Student: The target is the DUF1415 domain-containing protein from a Gammaproteobacteria bacterium.
Target sequence: MSQAPPTAIELTRAWIEQFVIGLGLCPFAAAPFNRGRVHVEACESDRADDVYRAFLDLVYRLLTSEPDSMETALLVVPNTLQRFDDYLDTLESLQQALAEAGAEGMVQIASFHPHYCFDGEPADDPANYSNRSPYPMFHLLREDGLAAALESWDDPDQIPQRNIAYLRQLGIDRIRDLLTRIGVNVG
Starting binder, the first incumbent: MKEERKEKKEEFKEFVFEQLDEIFDILRSSGADEEYIKDFSKDLFILIVLVVIFGPKKKAIEKLKENIDDVPDDVKEVFERLIEFLEKN

Modelled complex:
């Protein structure tokens, strides 16, 4: 059997399946993931212009694809944006560009980073792990798909509170053990 | 009509991406370091997203014209080609 390390895409898909879906952190994710409708793509470049190009191209492909072939998409950026502040600067630029282009009503970006920290929360809060991905990444969500999913949900506002409580109950040690078993570096 | 618009947007995107490649080739061949490229990409990306995929043609042309004097001379030529393409198409 091969002992080659997983690619960035393979590790990200394992993290989605075993951590995000496995712990119920995103109740909307299991069906599209299991049906092959979650697109995961990597930009392996460490050059900023390549990252912006990859993001722009992926937004275009998401918006011009049928939802049953690509319902949502992730751009994984494994070789740059390692500092969370640099990631947040890039995220702000991407969000501003979508708003200025009039695309804010069509696509949203959900943020994920290995060092993710919710605003106003301590870095060691277990709740941060709902968004601590294996690599810096940008999750692209269709506004119409998100709106439809939320309408079918009785109490969508409780999802973040439920995740916070659950992750704090598990605690850092248990969370790190789970991530290590998946192959995510928890340094 | 819907299909024709999609083909025009794809052709437009491909043209703009070719111009972006030229911009960054110019900057690197002129000796710009990667830190400059990073900062330029951040500023230019906002403009290009407005132009390429989502902005109305008129807004895209306005943004290019507003910024054309703030870019290096060789990049100005690329901006002029983008403006001409938008005005023609």
């Amino acid at each position: 059997m091969s002992q080659a390390p997983p690619t960035a895409i393979e590790l990200t898909r394992a993290w989605i399946e075993q951590f995000v879906i496995g712990l119920g952190l995103c109740p909307f994710a299991a069906a599209p993931f299991n049906r092959g409708r979650v697109h995961v793509e990597a930009c392996e470049s460490d050059r900023a212009d390549d990252v912006y190009r990859a993001f722009l191209d992926l937004v275009y492909r998401l918006l011009t694809s049928e939802p049953d072939s690509m319902e949502t998409a992730l751009l994984v950026v494994p070789n740059t944006l390692q500092r969370f502040d640099d990631y947040l600067d890039t995220l702000e630029s991407l969000q501003q560009a979508l708003a200025e282009a009039g695309a804010e009503g069509m696509v949203q970006i959900a943020s994920f980073h290995p060092h993710y920290c919710f605003d106003g929360e301590p870095a060691d809060d277990p709740a941060n792990y709902s968004n601590r991905s294996p690599y810096p990444m940008f999750h692209l969500l269709r506004e119409d798909g998100l709106a439809a999913a939320l309408e079918s949900w009785d109490d969508p506002d409780q999802i973040p509170q439920r995740n916070i409580a659950y992750l704090r109950q598990l605690g850092i040690d248990r969370i790190r053990d789970l991530l290590t078993r998946i192959g995510v570096n928890v340094g | 009509m819907k299909e024709e618009r999609k083909e025009k947007k794809e052709e437009f995107k491909e043209f703009v991406f070719e111009q972006l490649d030229e911009i960054f080739d110019i900057l690197r061949s002129s000796g710009a370091d990667e830190e400059y490229i990073k900062d330029f990409s951040k500023d230019l990306f906002i403009l290009i997203v407005l132009v390429v995929i989502f902005g109305p043609k008129k807004k895209a042309i306005e943004k290019l014209k507003e910024n054309i004097d703030d870019v290096p001379d060789d990049v100005k030529e690329v901006f002029e080609r983008l403006i001409e393409f938008l005005e023609k198409n």
All structures and outcomes here are computed: each effect is a structure prediction model's judgement of the interface, and no experiment has confirmed any of them. The first variant is L50R. Binder residue L50, on the second helix, lies against the target's A101. What does arginine do there?

Tutor: The variant underperforms the incumbent in silico, so L50 stays. R50 still rests on the target's A101, and its side chain adds a hydrogen bond to the backbone of the target's E100, which I46 of the binder now touches too. However, the binder's K59 loses its own hydrogen bond to that same E100 backbone. One contact may simply have been traded for another, at the cost of a greasy side chain.

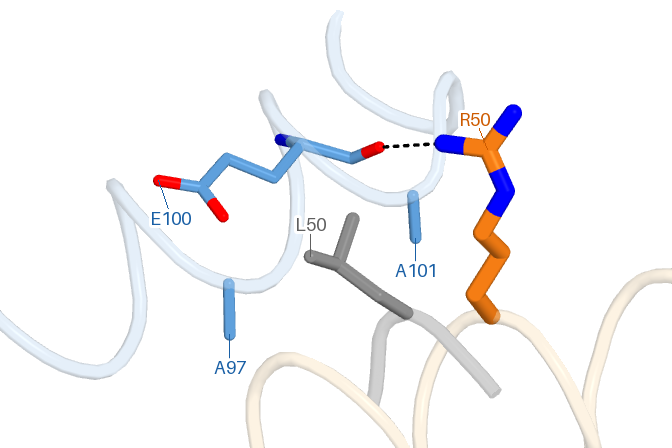
Close-up of L50R, with the old side chain in gray, the new one in orange, and the target's A97, E100 and A101 in blue. Here and below, any dashes link polar atoms that lie close in one sampled model; the text goes by what most predictions agree on, which may be fewer bonds.

Student: Next is D21S. D21 sits on the binder's first helix and forms a salt bridge with the target's R53. Can a small polar serine stand in for it?

Tutor: In silico, this one underperforms by a wide margin, and D21 is kept. S21 only just reaches R53. Serine has no charge, so the likely reason is that nothing is left to pair with the arginine.

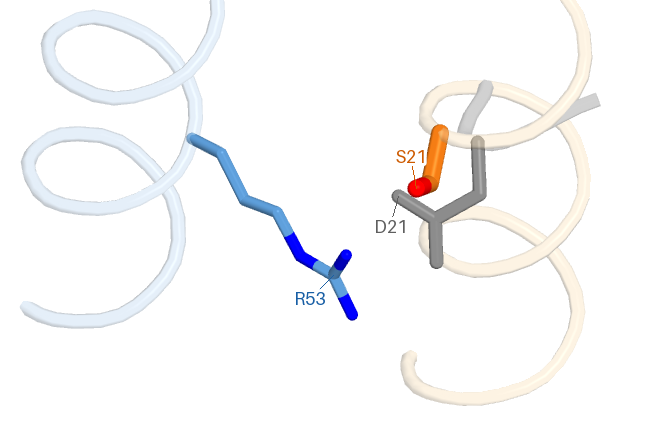
Close-up of D21S beside the target's R53.

Student: Then S41K, on the second helix. S41 is a small residue resting against the target's D49 and Y52. Lysine would bring length and a positive charge close to an acidic residue.

Tutor: Despite that nearby acid, the variant underperforms badly in silico, and the incumbent keeps S41. The model cannot place K41 with any confidence, so no new contact can be credited to it. A likely reason is size: a long side chain may not fit where a serine sat snugly.

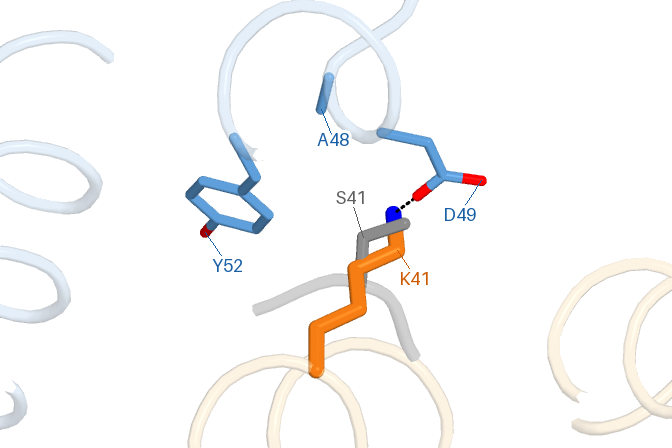
Close-up of S41K, with the target's A48, D49 and Y52.

Student: E10Q swaps an acid for its neutral look-alike on the first helix. What E10 offers the target is a hydrogen bond from its backbone to Y60. Does the side chain matter?

Tutor: It seems to, since the variant underperforms the incumbent in silico and E10 remains. The hydrogen bond to Y60 disappears and Q10 holds no lasting contact with the target, while the binder's K38 picks up a salt bridge with the target's D86. The contacts don't really explain the result, because the lost bond came from the backbone, which both residues have.

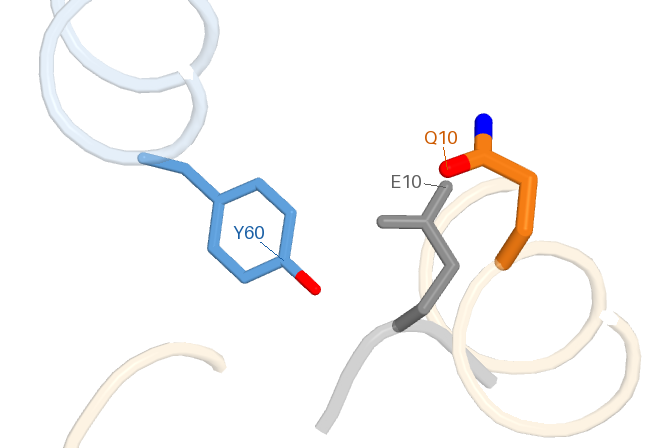
Close-up of E10Q, with the target's Y60.

Student: Now F54W, near the end of the second helix. F54 nestles among the target's V59, L63, A101, A103 and M106. Tryptophan is also aromatic, but larger.

Tutor: The larger ring underperforms in silico, so F54 stays. W54 touches A101, G102 and M106 and its side chain hydrogen-bonds to the backbone of A101, but contact with V59, L63 and A103 is gone. K38 again gains a salt bridge with the target's D86, which doesn't rescue the variant. Tryptophan is probably too bulky to settle as deeply among these nonpolar residues.

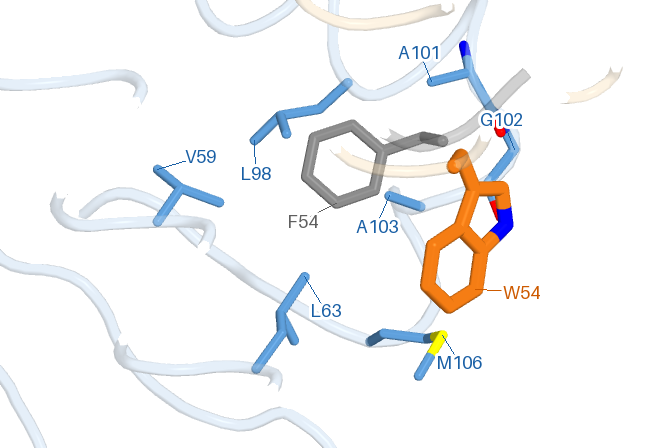
Close-up of F54W, with the target's V59, L63, L98, A101, G102, A103 and M106.

Student: At the same position, F54Q gives up the aromatic ring for a polar side chain. The phenylalanine it replaces has the same five neighbors as before.

Tutor: Glutamine underperforms the incumbent in silico as well, and F54 is retained. Of those five neighbors, Q54 keeps only M106, and the binder's K59 loses its hydrogen bond to the backbone of E100. A polar amide is likely a poor match for a nonpolar pocket.

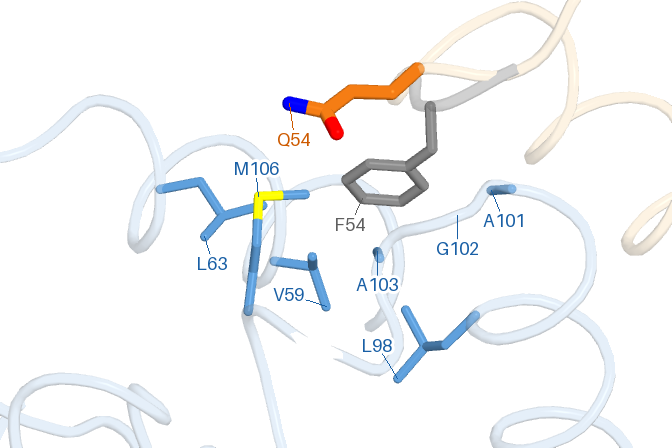
Close-up of F54Q, with the target's V59, L63, L98, A101, G102, A103 and M106.

Student: K13F is on the first helix. K13 forms a salt bridge with the target's D57 and also lies along Y60. Phenylalanine could stack on the tyrosine but cannot pair with the acid.

Tutor: The exchange doesn't pay: the variant underperforms in silico, and K13 stays. F13 does keep the contact with Y60, but the salt bridge with D57 is gone. Losing that charge pairing is the likeliest reason.

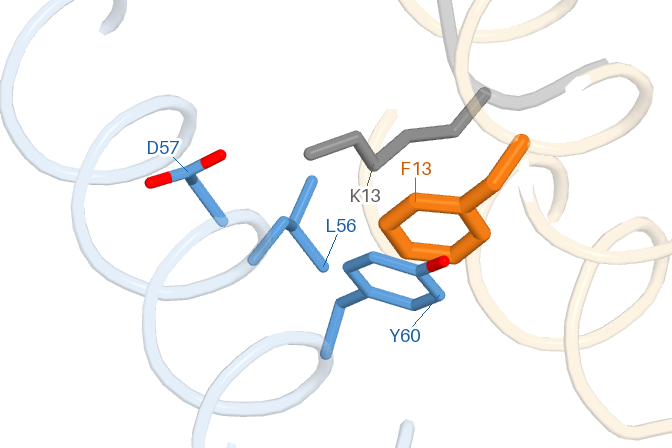
Close-up of K13F, with the target's L56, D57 and Y60.

Student: Consider R28N, toward the end of the first helix. R28 forms a salt bridge with the target's D49 while lying against R47, a residue of like charge. Might a neutral residue ease that clash?

Tutor: Any relief is outweighed, for N28 underperforms by a large margin in silico and R28 remains. The model finds no reliable position for the asparagine. It is shorter and uncharged, so it probably cannot replace the bond to D49.

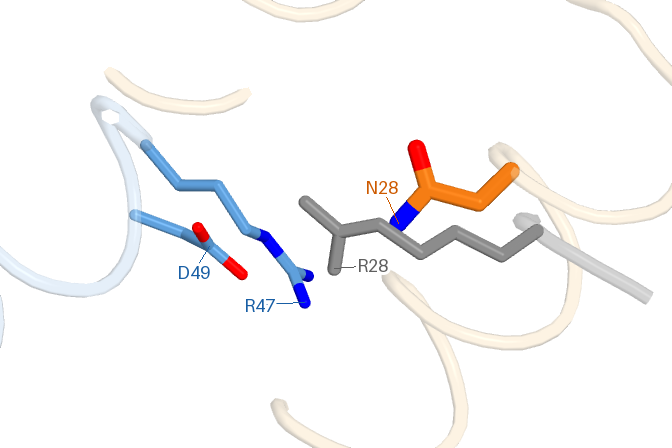
Close-up of R28N, with the target's R47 and D49.

Student: R28H tests the same spot with a ring that can carry a partial charge. The arginine's contacts are as before: the salt bridge with D49, and R47 alongside.

Tutor: Histidine also falls far short, heavily underperforming the incumbent in silico, and R28 stays. H28 lies against R47 and hydrogen-bonds to it, but has no contact with D49. The binder's K38 also loses its touch on the target's A48. Both replacements at 28 lose the salt bridge with D49, which makes that the likely common cause.

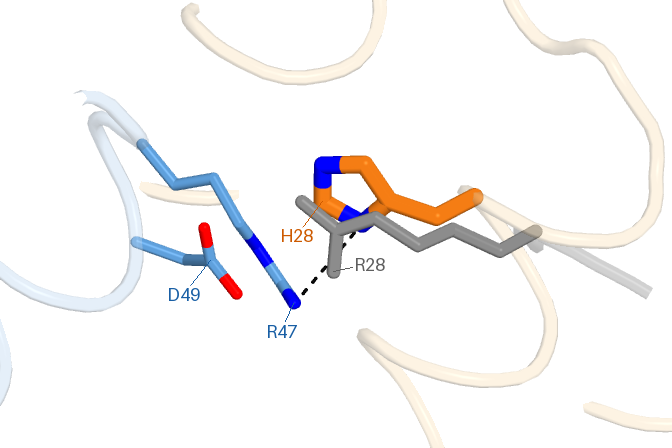
Close-up of R28H, with the target's R47 and D49.

Student: V49A trims a side chain in the middle of the second helix. V49 fills space against the target's L56 and A97. Is the smaller residue a loss?

Tutor: No, this variant outperforms the incumbent in silico, and so V49A becomes part of the new incumbent. A49 merely grazes L56, while the binder's D21 now lies against R53. The gain comes with less direct contact at 49, so the contacts don't account for it; relief of crowding is one possibility.

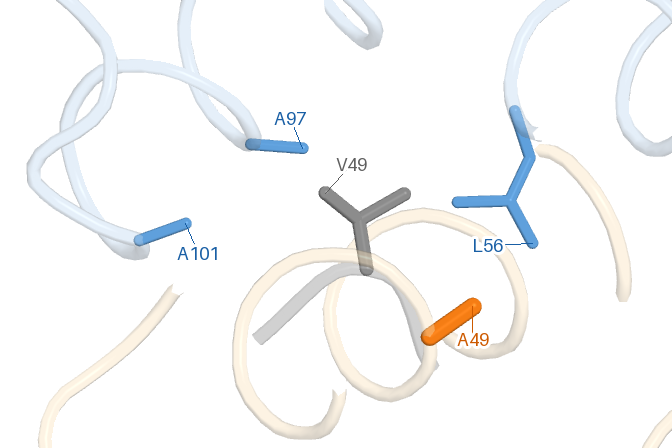
Close-up of V49A, with the target's L56, A97 and A101.

Student: With A49 in place, take F54M. In the new incumbent's model, F54 touches only the target's A101. Methionine is nonpolar too, but flexible and without a ring.

Tutor: The two perform on a par in silico, so the incumbent keeps F54. M54 reaches A101, G102, A103 and M106. Both side chains are large and nonpolar, which probably explains why the model barely distinguishes them.

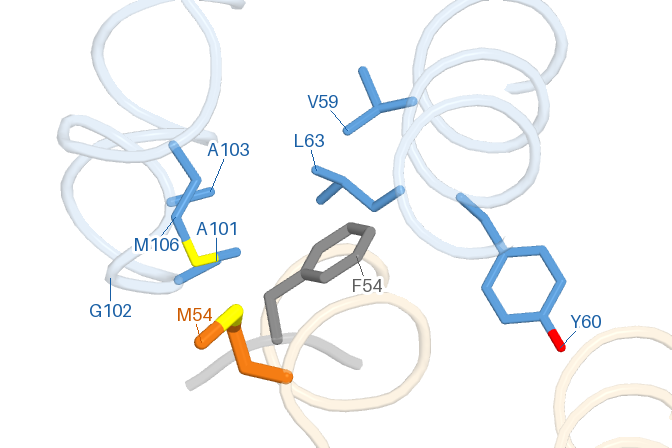
Close-up of F54M, with the target's V59, Y60, L63, A101, G102, A103 and M106.

Student: F24V shortens a first-helix aromatic that rests against the target's D49. Would valine do the same job?

Tutor: It underperforms severely in silico, and F24 is kept. Yet V24 still touches D49, the binder's K6 gains a side-chain hydrogen bond to the backbone of T64, and F45 reaches R53. The only listed loss is F17's contact with L56. So the contacts explain little of the drop; the missing aromatic bulk may matter in a way they don't show.

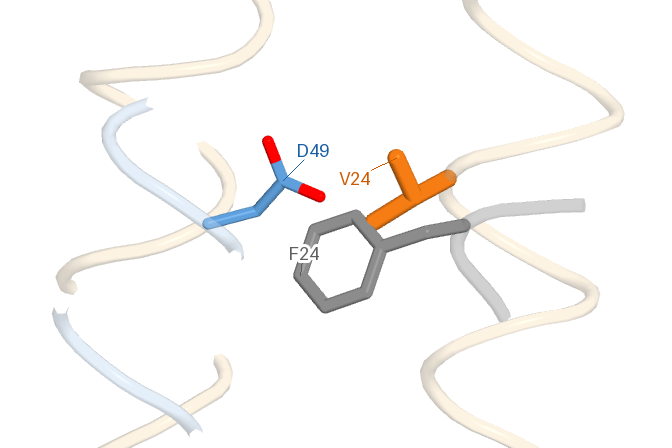
Close-up of F24V, with the target's D49.

Student: Let me put L50R to this incumbent, which has alanine rather than valine at 49. L50 again lies against the target's A101. Does the neighbor change the answer?

Tutor: Completely: the variant outperforms the incumbent by a wide margin in silico, and A49/R50 is the new incumbent. R50 rests on A101, this time without the hydrogen bond to E100. The binder's F45 gains D49 and R53, while F17 loses L56 and D21 loses its contact with R53. K13 now sits near the like-charged R61, and the binder's E34 is no longer close to the target's D49, a pair of acids. Since L50R underperformed beside V49, its benefit appears to depend on A49. Perhaps the smaller neighbor leaves the arginine more room, but the contacts don't settle it.

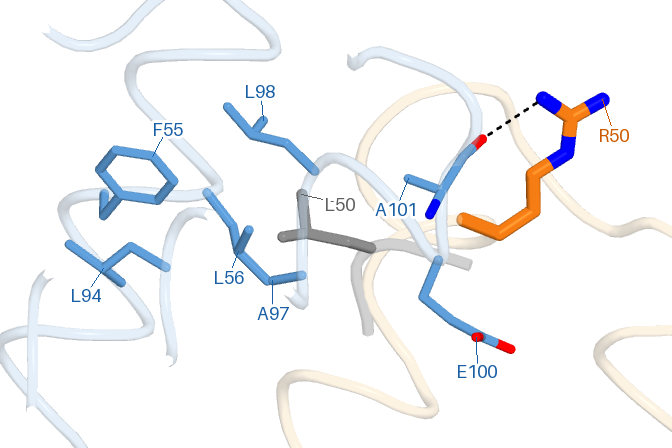
Close-up of L50R in the A49 background, with the target's F55, L56, L94, A97, L98, E100 and A101.

Student: Moving to the first helix, K9L replaces a lysine that only brushes the target's Y60. Leucine could lie against that ring.

Tutor: It does, yet the variant merely equals the incumbent in silico, and K9 stays. Around L9, the backbones of the binder's K6 and E10 hydrogen-bond to Y60, and K6 also touches T64. S41 loses A48, and K13 moves away from R61. A nonpolar contact with the tyrosine probably just offsets what is given up.

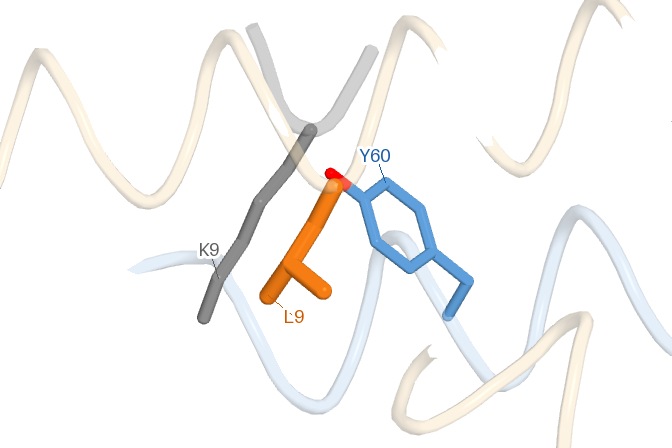
Close-up of K9L, with the target's Y60.

Student: I48F enlarges a second-helix residue that has only slight contact with the target's L56. Could a ring reach further?

Tutor: It doesn't, and the variant underperforms in silico, leaving I48 in place. F48 makes no lasting contact with the target, and the binder's S41 loses both A48 and Y52. K13 is also no longer near R61. The bulkier ring may disturb the fit around it.

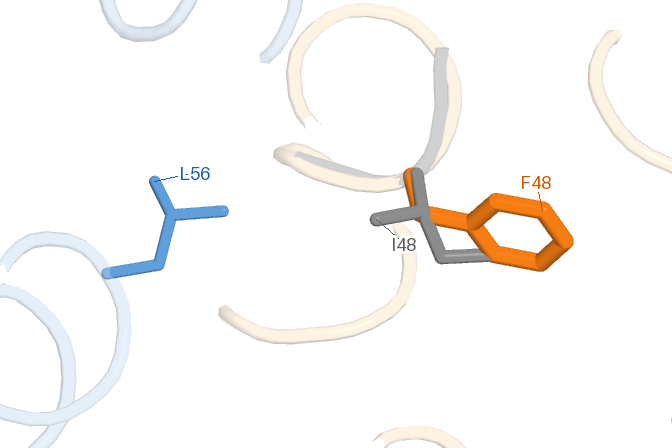
Close-up of I48F, with the target's L56.

Student: V52L is a subtler enlargement on the same helix. V52 already lies against the target's L56, and leucine adds just one carbon.

Tutor: Even so, L52 underperforms the incumbent in silico, and V52 is retained. The contact with L56 is still there and no other change is listed, so the contacts don't explain the result. Slight crowding is possible.

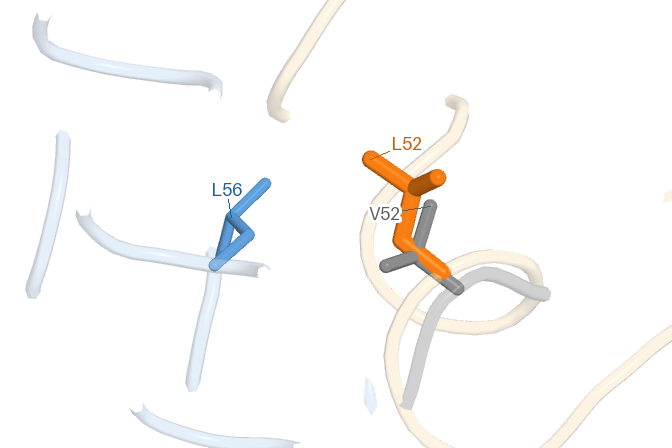
Close-up of V52L, with the target's L56.

Student: L20D puts an acid on the first helix, where L20 has no lasting contact with the target. Can a position like that matter?

Tutor: Very much so: the variant underperforms drastically in silico, and L20 stays. D20 has no dependable placement in the model. As L20 hardly meets the target, it may instead help hold the binder's own helices together, where a charge would be unwelcome.

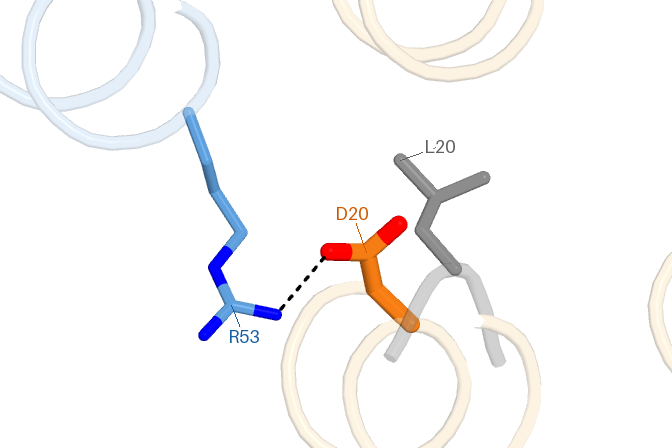
Close-up of L20D, with the target's R53.

Student: Finally, K9W returns to the lysine that brushes Y60, this time with a large aromatic.

Tutor: Tryptophan underperforms in silico, so K9 remains. W9 lies against Y60, while S41 loses A48 and K13 leaves R61. K9L shows those same two changes yet holds level, so they are unlikely to be the cause; tryptophan's greater bulk is a more plausible one.

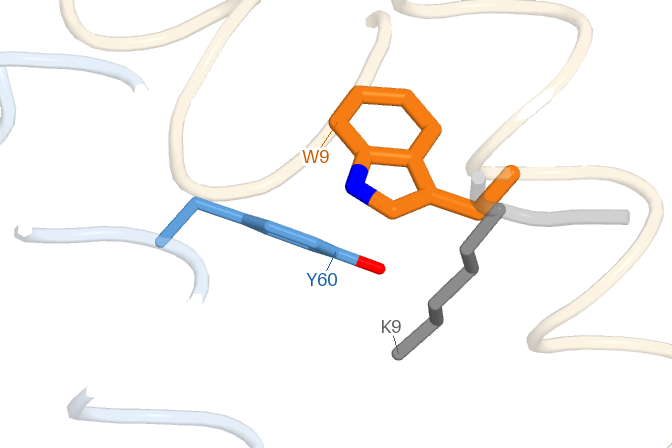
Close-up of K9W, with the target's Y60.

Student: Which design stands at the end?

Tutor: The overall best is the start with V49A/L50R, and it outperforms that start by a wide margin in silico.
Final binder: MKEERKEKKEEFKEFVFEQLDEIFDILRSSGADEEYIKDFSKDLFILIARVVIFGPKKKAIEKLKENIDDVPDDVKEVFERLIEFLEKN

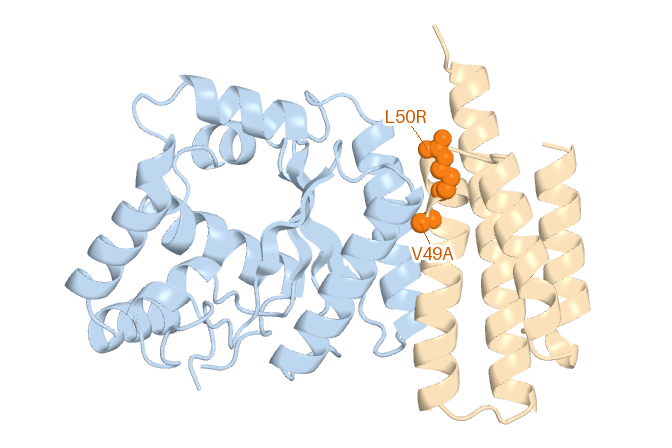
The whole predicted complex, with the target in pale blue, the binder in pale orange, and the side chains that differ from the start, at positions 49 and 50, as orange spheres.

Student: So what does this target want from a binder?

Tutor: The predictions favor charges matched to their partners along the first helix. An acid at 21 faces the target's R53, a lysine at 13 faces D57, and an arginine at 28 reaches D49. Every replacement tried at these positions weakens or removes the pairing and underperforms. Position 24 favors phenylalanine over valine, though the contacts don't say why.

On the second helix, position 54 calls for a large nonpolar side chain among L63, A101, A103 and M106. Phenylalanine and methionine look equivalent, while bulky tryptophan and polar glutamine are best avoided. Position 41 favors small serine over long lysine, and enlarging I48 or V52 is disfavored. F45 and I46 also cover much of the target surface in the final model, but no replacement tests them.

Positions 49 and 50 should be considered together. Alanine at 49 is favored even alone, whereas arginine at 50 is favored only once that alanine is present, for reasons the contacts leave open.

At the edges, position 9 accepts lysine or leucine but not tryptophan, and E10 is favored over glutamine without a clear cause. L20 is a reminder to leave some residues alone even when they hardly touch the target, especially where a charge would replace a nonpolar side chain.